# Nanobody designs against a MaoC-like domain-containing protein

The target is a MaoC-like domain-containing protein from an Acidobacteriota bacterium.

Target sequence: MRVINGLDELDALAGTELGASDWLTITQDMIDRFADVTLDPQWIHVDADRAARESPYGTTIAHGFLTLSLIPHFRQQIAEVRGVARAINYGVNKVRFPSAVRRDARVRGVQTLLTTTRVAAGTIRLTSQFVVEVEGETKPACVAETVTMVFA

Starting nanobody, numbered sequentially along the chain: QVQLQESGGGLVQAGGSLRLSCAASRSIDDSFDMNWYRQPPGMQRELVATITGEGITFYADSVKGRFTISRDRARNTVYLQMNSLKPEDTGVYYCNAEVWIKALLKLEEYWGQGTQVTVSS

Co-folded model of the target and the binder:
């Protein structure tokens, strides 16, 4: 995990890769719980027998939005900004899901800090690209440009 | 930059077959999803078939069971085998690549110029 000492150092890192998270296994239990809470129990996600027979992936797959929703978890493993009282997920400018994540695959987040904008004293708006990589695969599961507000 | 060139279109009787080819100007690797689109006369372009970088295939319902997408990495070429052709399959067929460029952290899209397929009744 990278440690960033204050908002001036954060500002200076714009345009650089901050780091990657640990690998995380996407279990069927995680997929099932996400399906339940988001009310999206499509068979390709939750029906192991049908997915094995009929899915082009040969097994169940995670929701694309599950991979996006894990970004805050990955972010906290990548970098800590000291002197920050709070950070808020402000938005996502764009997101794509280039490849699926099969059950029991491992994923990680890679963060590149794209831009910083001082919007007020002690407040910076960050734009980052997160690439959610799948272990052993070339194409990522998710590519997202996120916007975070950081308050001293 | 990737250039795509389609070939193999033409005039064919209903019930016949055609094989379209799409040659890429560079190596096709796992970062490439390759697609065939078609544009019927007077209509918008529609997705027909996909082969992903890892080799997973998808088809539009209208062509499923009749069309097969495949690739030959040694020849940097993607094929669309079209069997049991119907007049409704008439249109311009376009090859498309969607490529993850890791060095730029970007998805890029490339299009061929298209090849005409005409299926007579």
């Amino acid at each position: 995990m990278r440690v960033i000492n204050g908002l001036d150092e954060l500002d200076a890192l714009a345009g650089t890769e901050l780091g990657a998270s640990d690998w995380l296994t996407i279990t069927q239990d995680m997929i099932d719980r996400f399906a339940d809470v988001t009310l999206d129990p499509q068979w390709i996600h939750v029906d192991a027998d049908r997915a094995a027979r009929e899915s082009p992936y040969g097994t169940t797959i995670a929701h694309g939005f599950l991979t996006l929703s894990l970004i805050p978890h990955f972010r906290q493993q990548i970098a800590e900004v000291r002197g920050v009282a709070r950070a808020i997920n402000y938005g996502v400018n764009k997101v794509r899901f280039p490849s699926a994540v099969r059950r029991d695959a491992r994923v990680r987040g890679v963060q590149t800090l794209l831009t910083t904008t001082r919007v007020a004293a002690g407040t910076i708006r960050l734009t980052s690209q997160f690439v959610v990589e799948v272990e052993g695969e070339t194409k990522p599961a998710c590519v997202a440009e996120t916007v975070t507000m950081v308050f001293a | 930059q990737v250039q795509l060139q389609e070939s193999g279109g033409g005039l064919v009787q209903a019930g016949g077959s055609l094989r379209l080819s799409c040659a890429a100007s560079r190596s096709i690797d796992d970062s490439f999803d390759m697609n065939w689109y078609r544009q019927p006369p007077g209509m918008q372009r529609e997705l027909v078939a996909t082969i992903t970088g890892e080799g997973i295939t998808f088809y539009a319902d209208s062509v499923k069971g009749r069309f097969t997408i495949s690739r030959d990495r040694a020849r940097n070429t993607v094929y669309l085998q079209m069997n049991s052709l119907k007049p409704e399959d008439t249109g311009v067929y376009y090859c498309n690549a969607e490529v993850w460029i890791k060095a730029l952290l970007k998805l890029e899209e490339y299009w061929g110029q298209g090849t005409q397929v005409t299926v007579s009744s």

Every structure and binding outcome here was predicted by computation, and none was measured.

## S31F, T57V and F58L

With S31F, T57V and F58L, the nanobody was predicted to bind far more weakly than the starting design. S31, in CDR1, had grazed target T138 and K139. In CDR2, T57 had brushed target P56, while F58 rested against P56 and Y57. The variant could not be placed reliably, so its contacts offered no explanation.

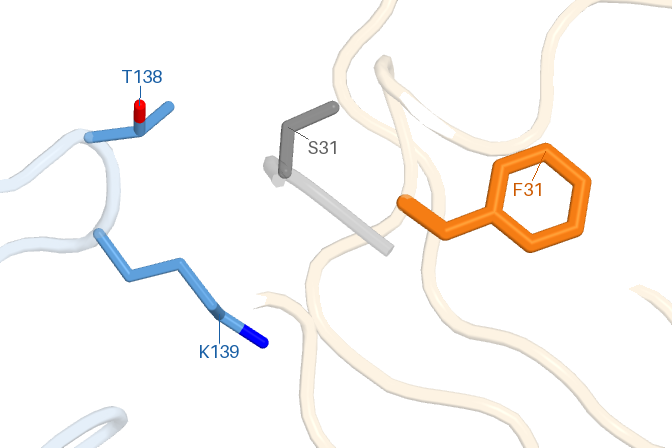
S31F laid onto the earlier pose near T138 and K139, with the old side chain gray, the new one orange and target residues blue. Here and below, any dashes link polar atoms that lie close in one sampled model; a bond that most other predictions lack is treated as absent in the text.

## L105K

L105K, in CDR3, strengthened the modelled interaction. Leucine had formed a backbone hydrogen bond to target Q129. Lysine kept it and added a salt bridge to target E17, so pairing that acid probably explained the gain. This became the best design so far.

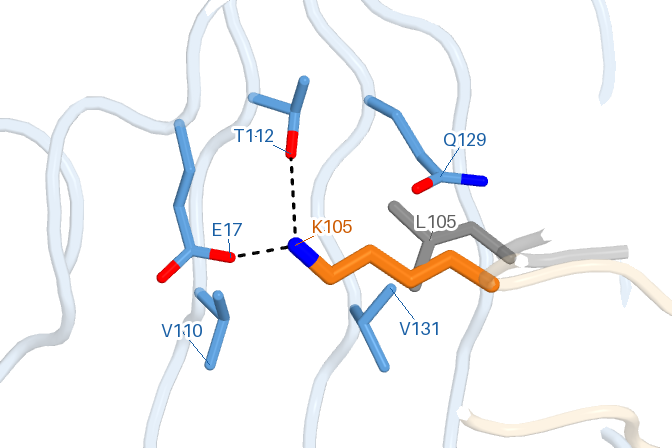
L105K with target E17, Q129 and neighboring residues.

## D30N, E98V and L107F

Combining D30N, E98V and L107F weakened predicted binding. In CDR3, valine gave up E98's salt bridge to target R96, while F107 kept leucine's contacts with target R96 and P98 and reached V143. N30, in CDR1, only skimmed target K139. Binder D33 also stopped lying against K139, and F58 left target P56. These losses may have outweighed the added contact.

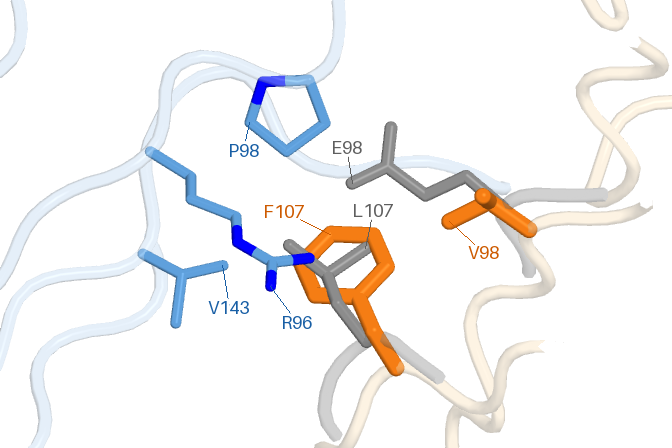
L107F and E98V with target R96, P98 and V143.

## D33T

D33T, in CDR1, left predicted binding about the same and was not kept. Aspartate had lain against target K139 and formed a salt bridge with it, whereas threonine made a hydrogen bond. A small neutral partner apparently served this lysine about as well as an acid.

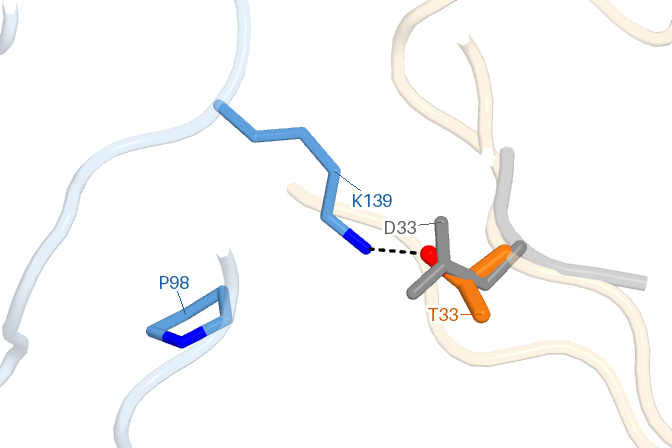
D33T with target P98 and K139.

## I28L, S31N and F58L

The modelled interaction was essentially unchanged by I28L, S31N and F58L, and the L105K design stayed in place. Position 28 had no lasting target contact either way, and N31 grazed target T138 and K139 as serine had. L58 held target P56 but lost Y57, suggesting that the aromatic ring was dispensable.

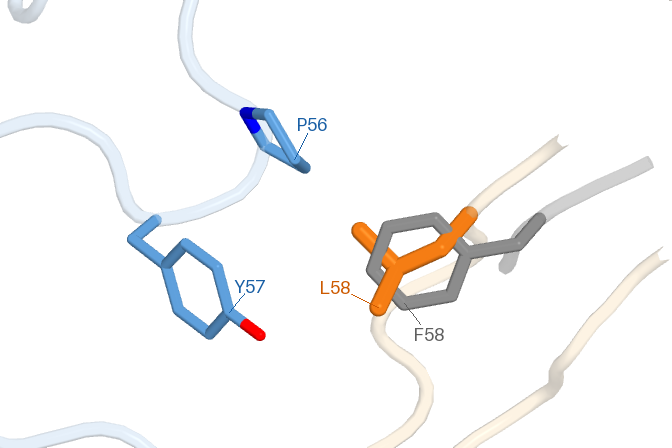
F58L with target P56 and Y57.

## I56E

I56E, in CDR2, made the modelled interaction much weaker. Isoleucine had nestled against target P56 and Y57; glutamate formed a salt bridge with target R102 instead. Binder E54 switched from R102 to K139, and D33 no longer lay against that lysine. The new charge pair seemed a poor trade for nonpolar contact with two rings.

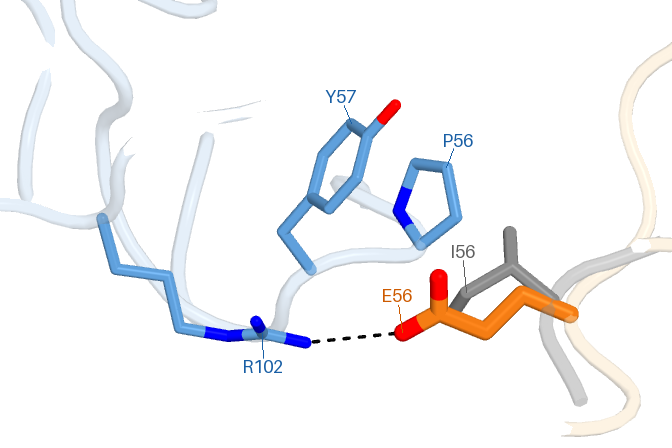
I56E with target P56, Y57 and R102.

## S31Q, E98Q and W100D

A design carrying S31Q, E98Q and W100D was predicted to bind far more weakly. W100, in CDR3, had covered target V131, K139, P140 and V143, E98 had paired with R96, and S31 had made only glancing contact. No dependable pose emerged. Putting a small acid on that largely nonpolar patch was a plausible cause, though it was not tested alone.

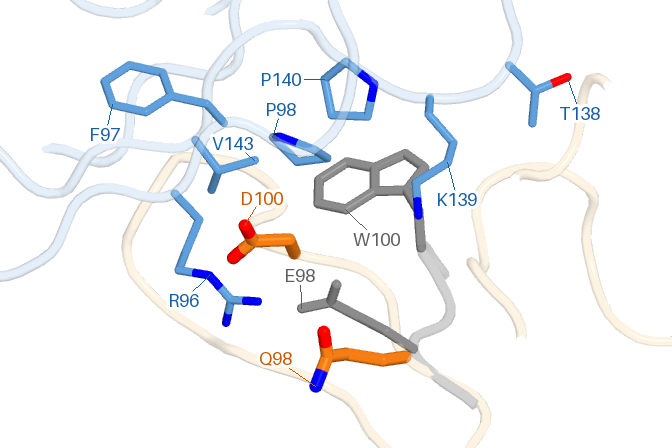
W100D and E98Q laid onto the earlier pose near target R96, K139, P140 and V143.

## T57L, F58L and E109D

Together, T57L, F58L and E109D tightened predicted binding. L58 maintained phenylalanine's contacts with target P56 and Y57. L57 now brushed P56, and D109, in CDR3, brushed target R96, where neither predecessor had held a contact. Binder E98 also gained a salt bridge to target K139. No single swap could be credited, and all three joined L105K in the best design so far.

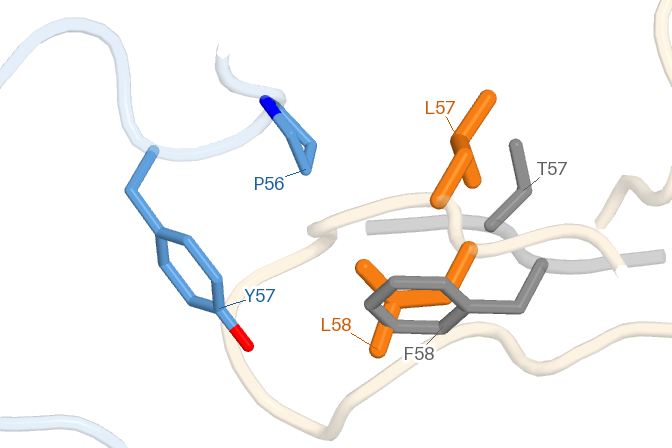
F58L and T57L with target P56 and Y57.

## S31W

Predicted binding fell sharply with S31W, and the pose became uncertain. Serine had only skimmed target T138 and K139. Since the S31F design had also lost its pose while the S31N design held steady, there may be too little room for a large side chain here.

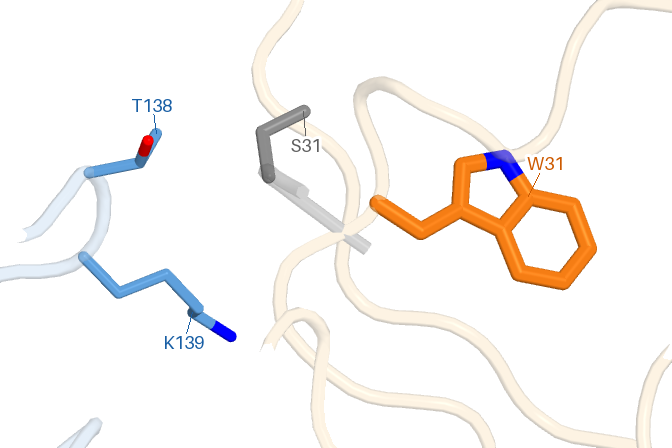
S31W laid onto the earlier pose near target T138 and K139.

## D33K and D109E

The modelled interaction weakened with D33K and D109E. K33 only grazed target P98 and K139, losing aspartate's salt bridge, and E109 lost touch with target R96. Binder L107 reached V143, but E98's salt bridge and W100's contact with K139 disappeared. Repulsion between the two lysines may have contributed.

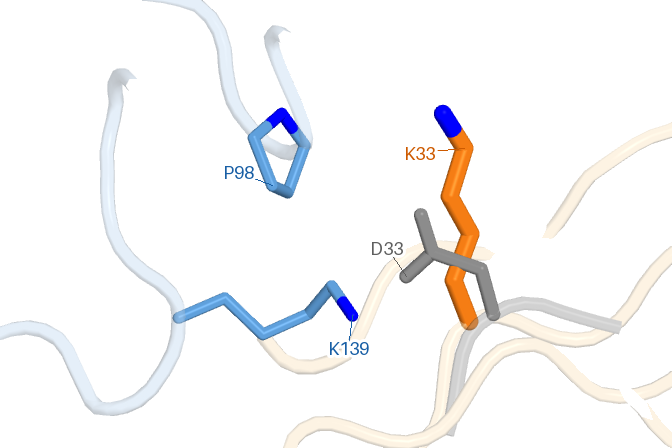
D33K with target P98 and K139.

## D33Q, L58Y and L107I

D33Q, L58Y and L107I gave a design expected to bind much more weakly. Q33 made only slight contact with target K139, and binder E98 lost a backbone hydrogen bond to it. Y58 traded leucine's nonpolar contacts for a hydrogen bond to target Y57. I107 kept R96 and P98 and added V143. Loosening both the K139 and P56 sites could account for the drop.

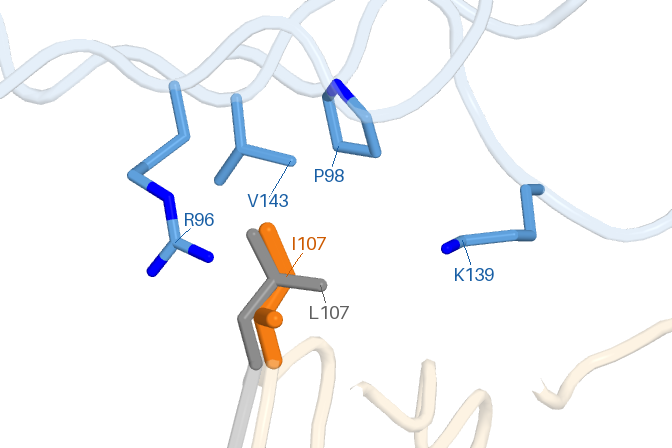
L107I with target R96, P98, K139 and V143.

## W100Y and L107F

After W100Y and L107F, the modelled interaction was far weaker. Tyrosine retained target K139 and P140 but lost V131 and V143, suggesting that it was too small to span the patch. F107 picked up V143 and binder K105 picked up V131, evidently without compensating. Binder D33 and E98 also loosened their hold on K139, and L58 left P56.

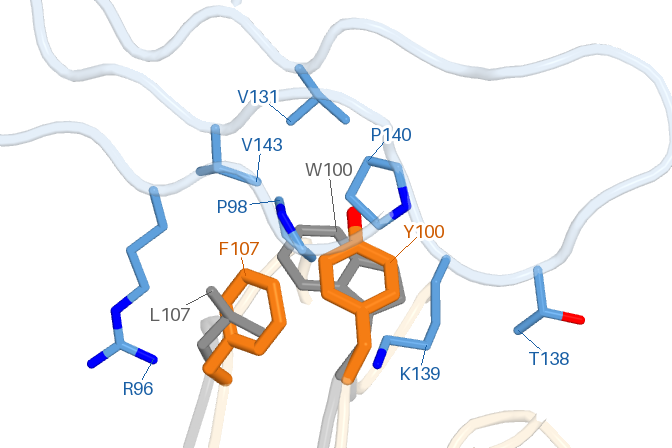
W100Y and L107F with target R96, P98, V131, K139, P140 and V143.

## D33N and E98Q

With D33N and E98Q, the nanobody was predicted to bind more tightly. N33 still lay against target K139, replaced the salt bridge with a hydrogen bond, and also bonded to the backbone of target P98. Q98 surrendered glutamate's bonds to R96 and K139, only grazing R96 and P98. However, binder D109 now formed a salt bridge with R96, and D30 gained a backbone hydrogen bond to K139.

Both basic residues thus kept partners, perhaps with less crowding of negative charge. The pair was carried into the best design so far, with neither swap tested alone.

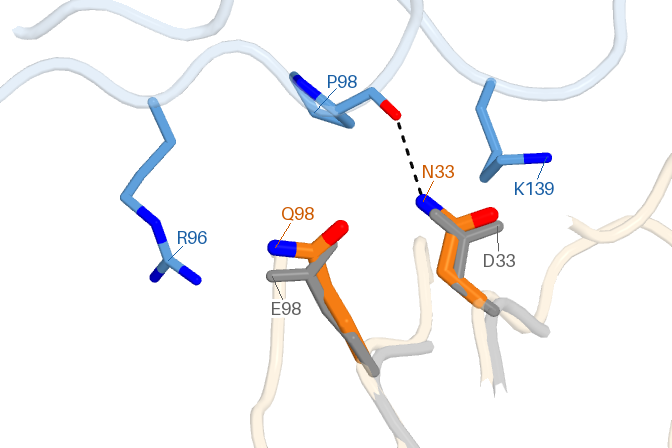
D33N and E98Q with target R96, P98 and K139.

## G53N and I56M

G53N and I56M, both in CDR2, greatly weakened the modelled interaction. N53 grazed target K139 as glycine had, while M56 kept target Y57 but lost P56. The pose shifted: binder D29 and F32 engaged K139, and F32 met P98, but the hydrogen bonds from D30 and N33 broke. Either swap might have displaced the binder.

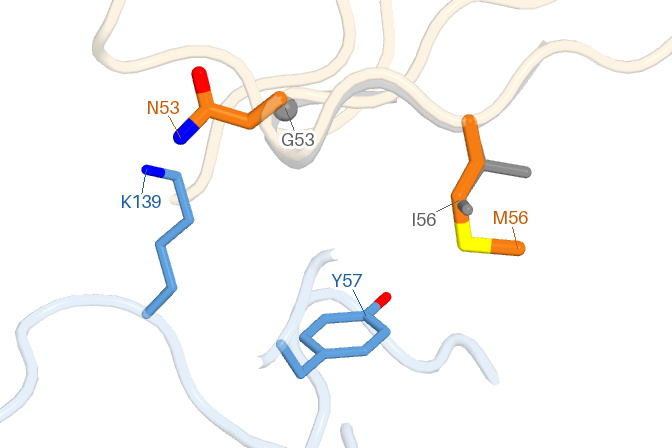
I56M and G53N near target Y57 and K139, with the old binder laid onto the new pose.

## Q98H

Q98H was predicted to bind more weakly. Glutamine's light contacts with target R96 and P98 gave way to a backbone hydrogen bond to K139, and binder L107 reached V143. These contacts did not explain the decline.

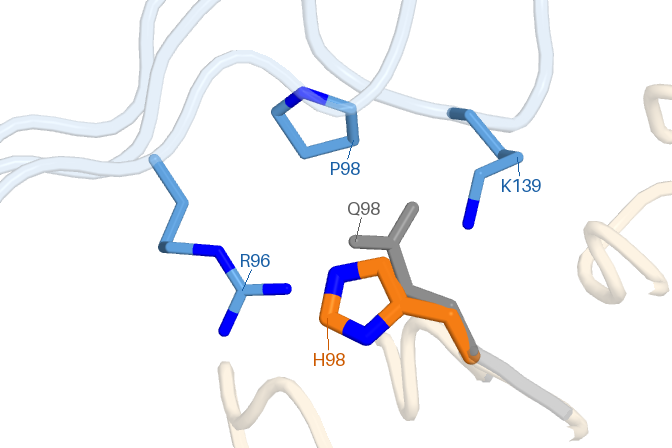
Q98H with target R96, P98 and K139.

## D30G, E54D and Q98Y

Predicted binding dropped steeply with D30G, E54D and Q98Y. G30 preserved the backbone bond to target K139, and D54 kept the salt bridge to R102 without glutamate's closeness to the like-charged target E137. Y98 pressed against target R96 and P98, and L107 reached V143, but D109 lost its salt bridge and L58 left Y57. The tyrosine may have obstructed access to R96.

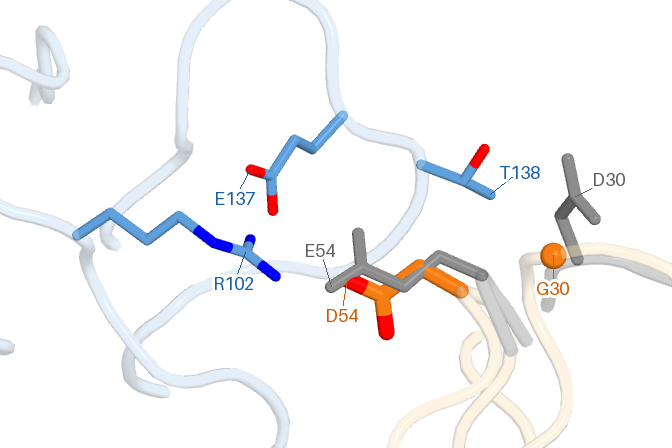
E54D and D30G with target R102, E137 and T138.

## I56Y, L57I and L58Y

The CDR2 swaps I56Y, L57I and L58Y made the modelled interaction weaker. Y56 kept target Y57 but lost P56, I57 brushed P56 as leucine had, and Y58 lost steady contact altogether. The tyrosines seemed to fit this loop less well than the aliphatic residues they replaced.

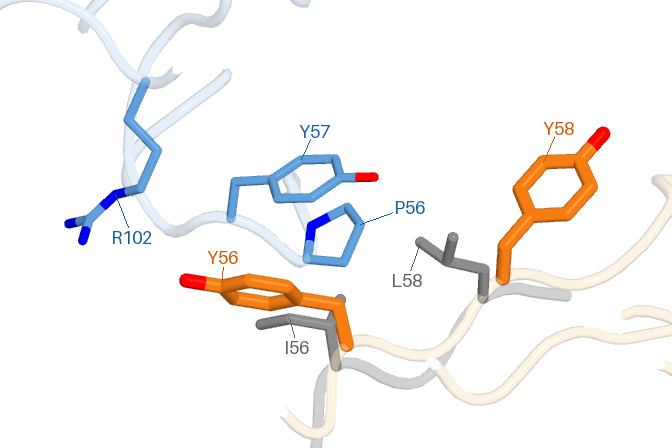
I56Y and L58Y with target P56, Y57 and R102.

## The final design

The best design overall carried D33N, T57L, F58L, E98Q, L105K and E109D. It had a confidently modelled interface and was predicted to bind far more tightly than the start.

Final sequence: QVQLQESGGGLVQAGGSLRLSCAASRSIDDSFNMNWYRQPPGMQRELVATITGEGILLYADSVKGRFTISRDRARNTVYLQMNSLKPEDTGVYYCNAQVWIKALKKLEDYWGQGTQVTVSS

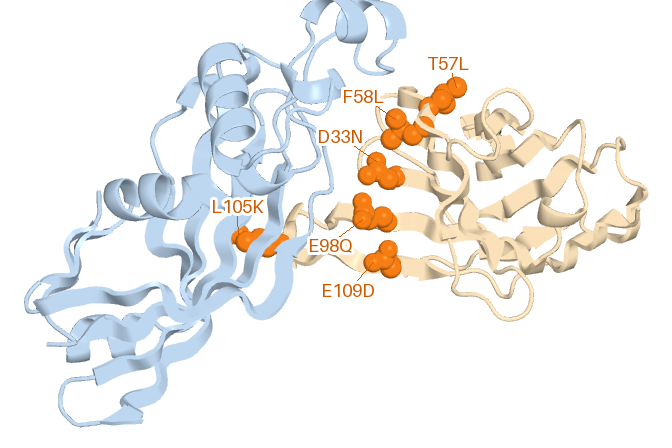
The final complex, with the target pale blue, the binder pale orange and the side chains changed from the start as orange spheres.

## What this target wants

The predictions favor nonpolar cover at three sites: binder W100 across target V131, K139, P140 and V143; I56 and L58 against the P56–Y57 loop; and L107 against R96 and P98. Around these, they favor salt bridges from binder K105 to target E17, E54 to R102, and D109 to R96. Target K139 appears to suit a small polar partner at binder position 33, best as N33 combined with Q98, supported by a backbone bond from position 30.

They disfavor a large side chain at binder position 31, an acid at 56 and histidine at 98. Less certainly, because these swaps came in groups, they argue against shrinking W100, lysine or glutamine at 33, and tyrosine at 58 or 98. Extra contacts were an unreliable guide: position 107 reached target V143 only in designs predicted to bind more weakly.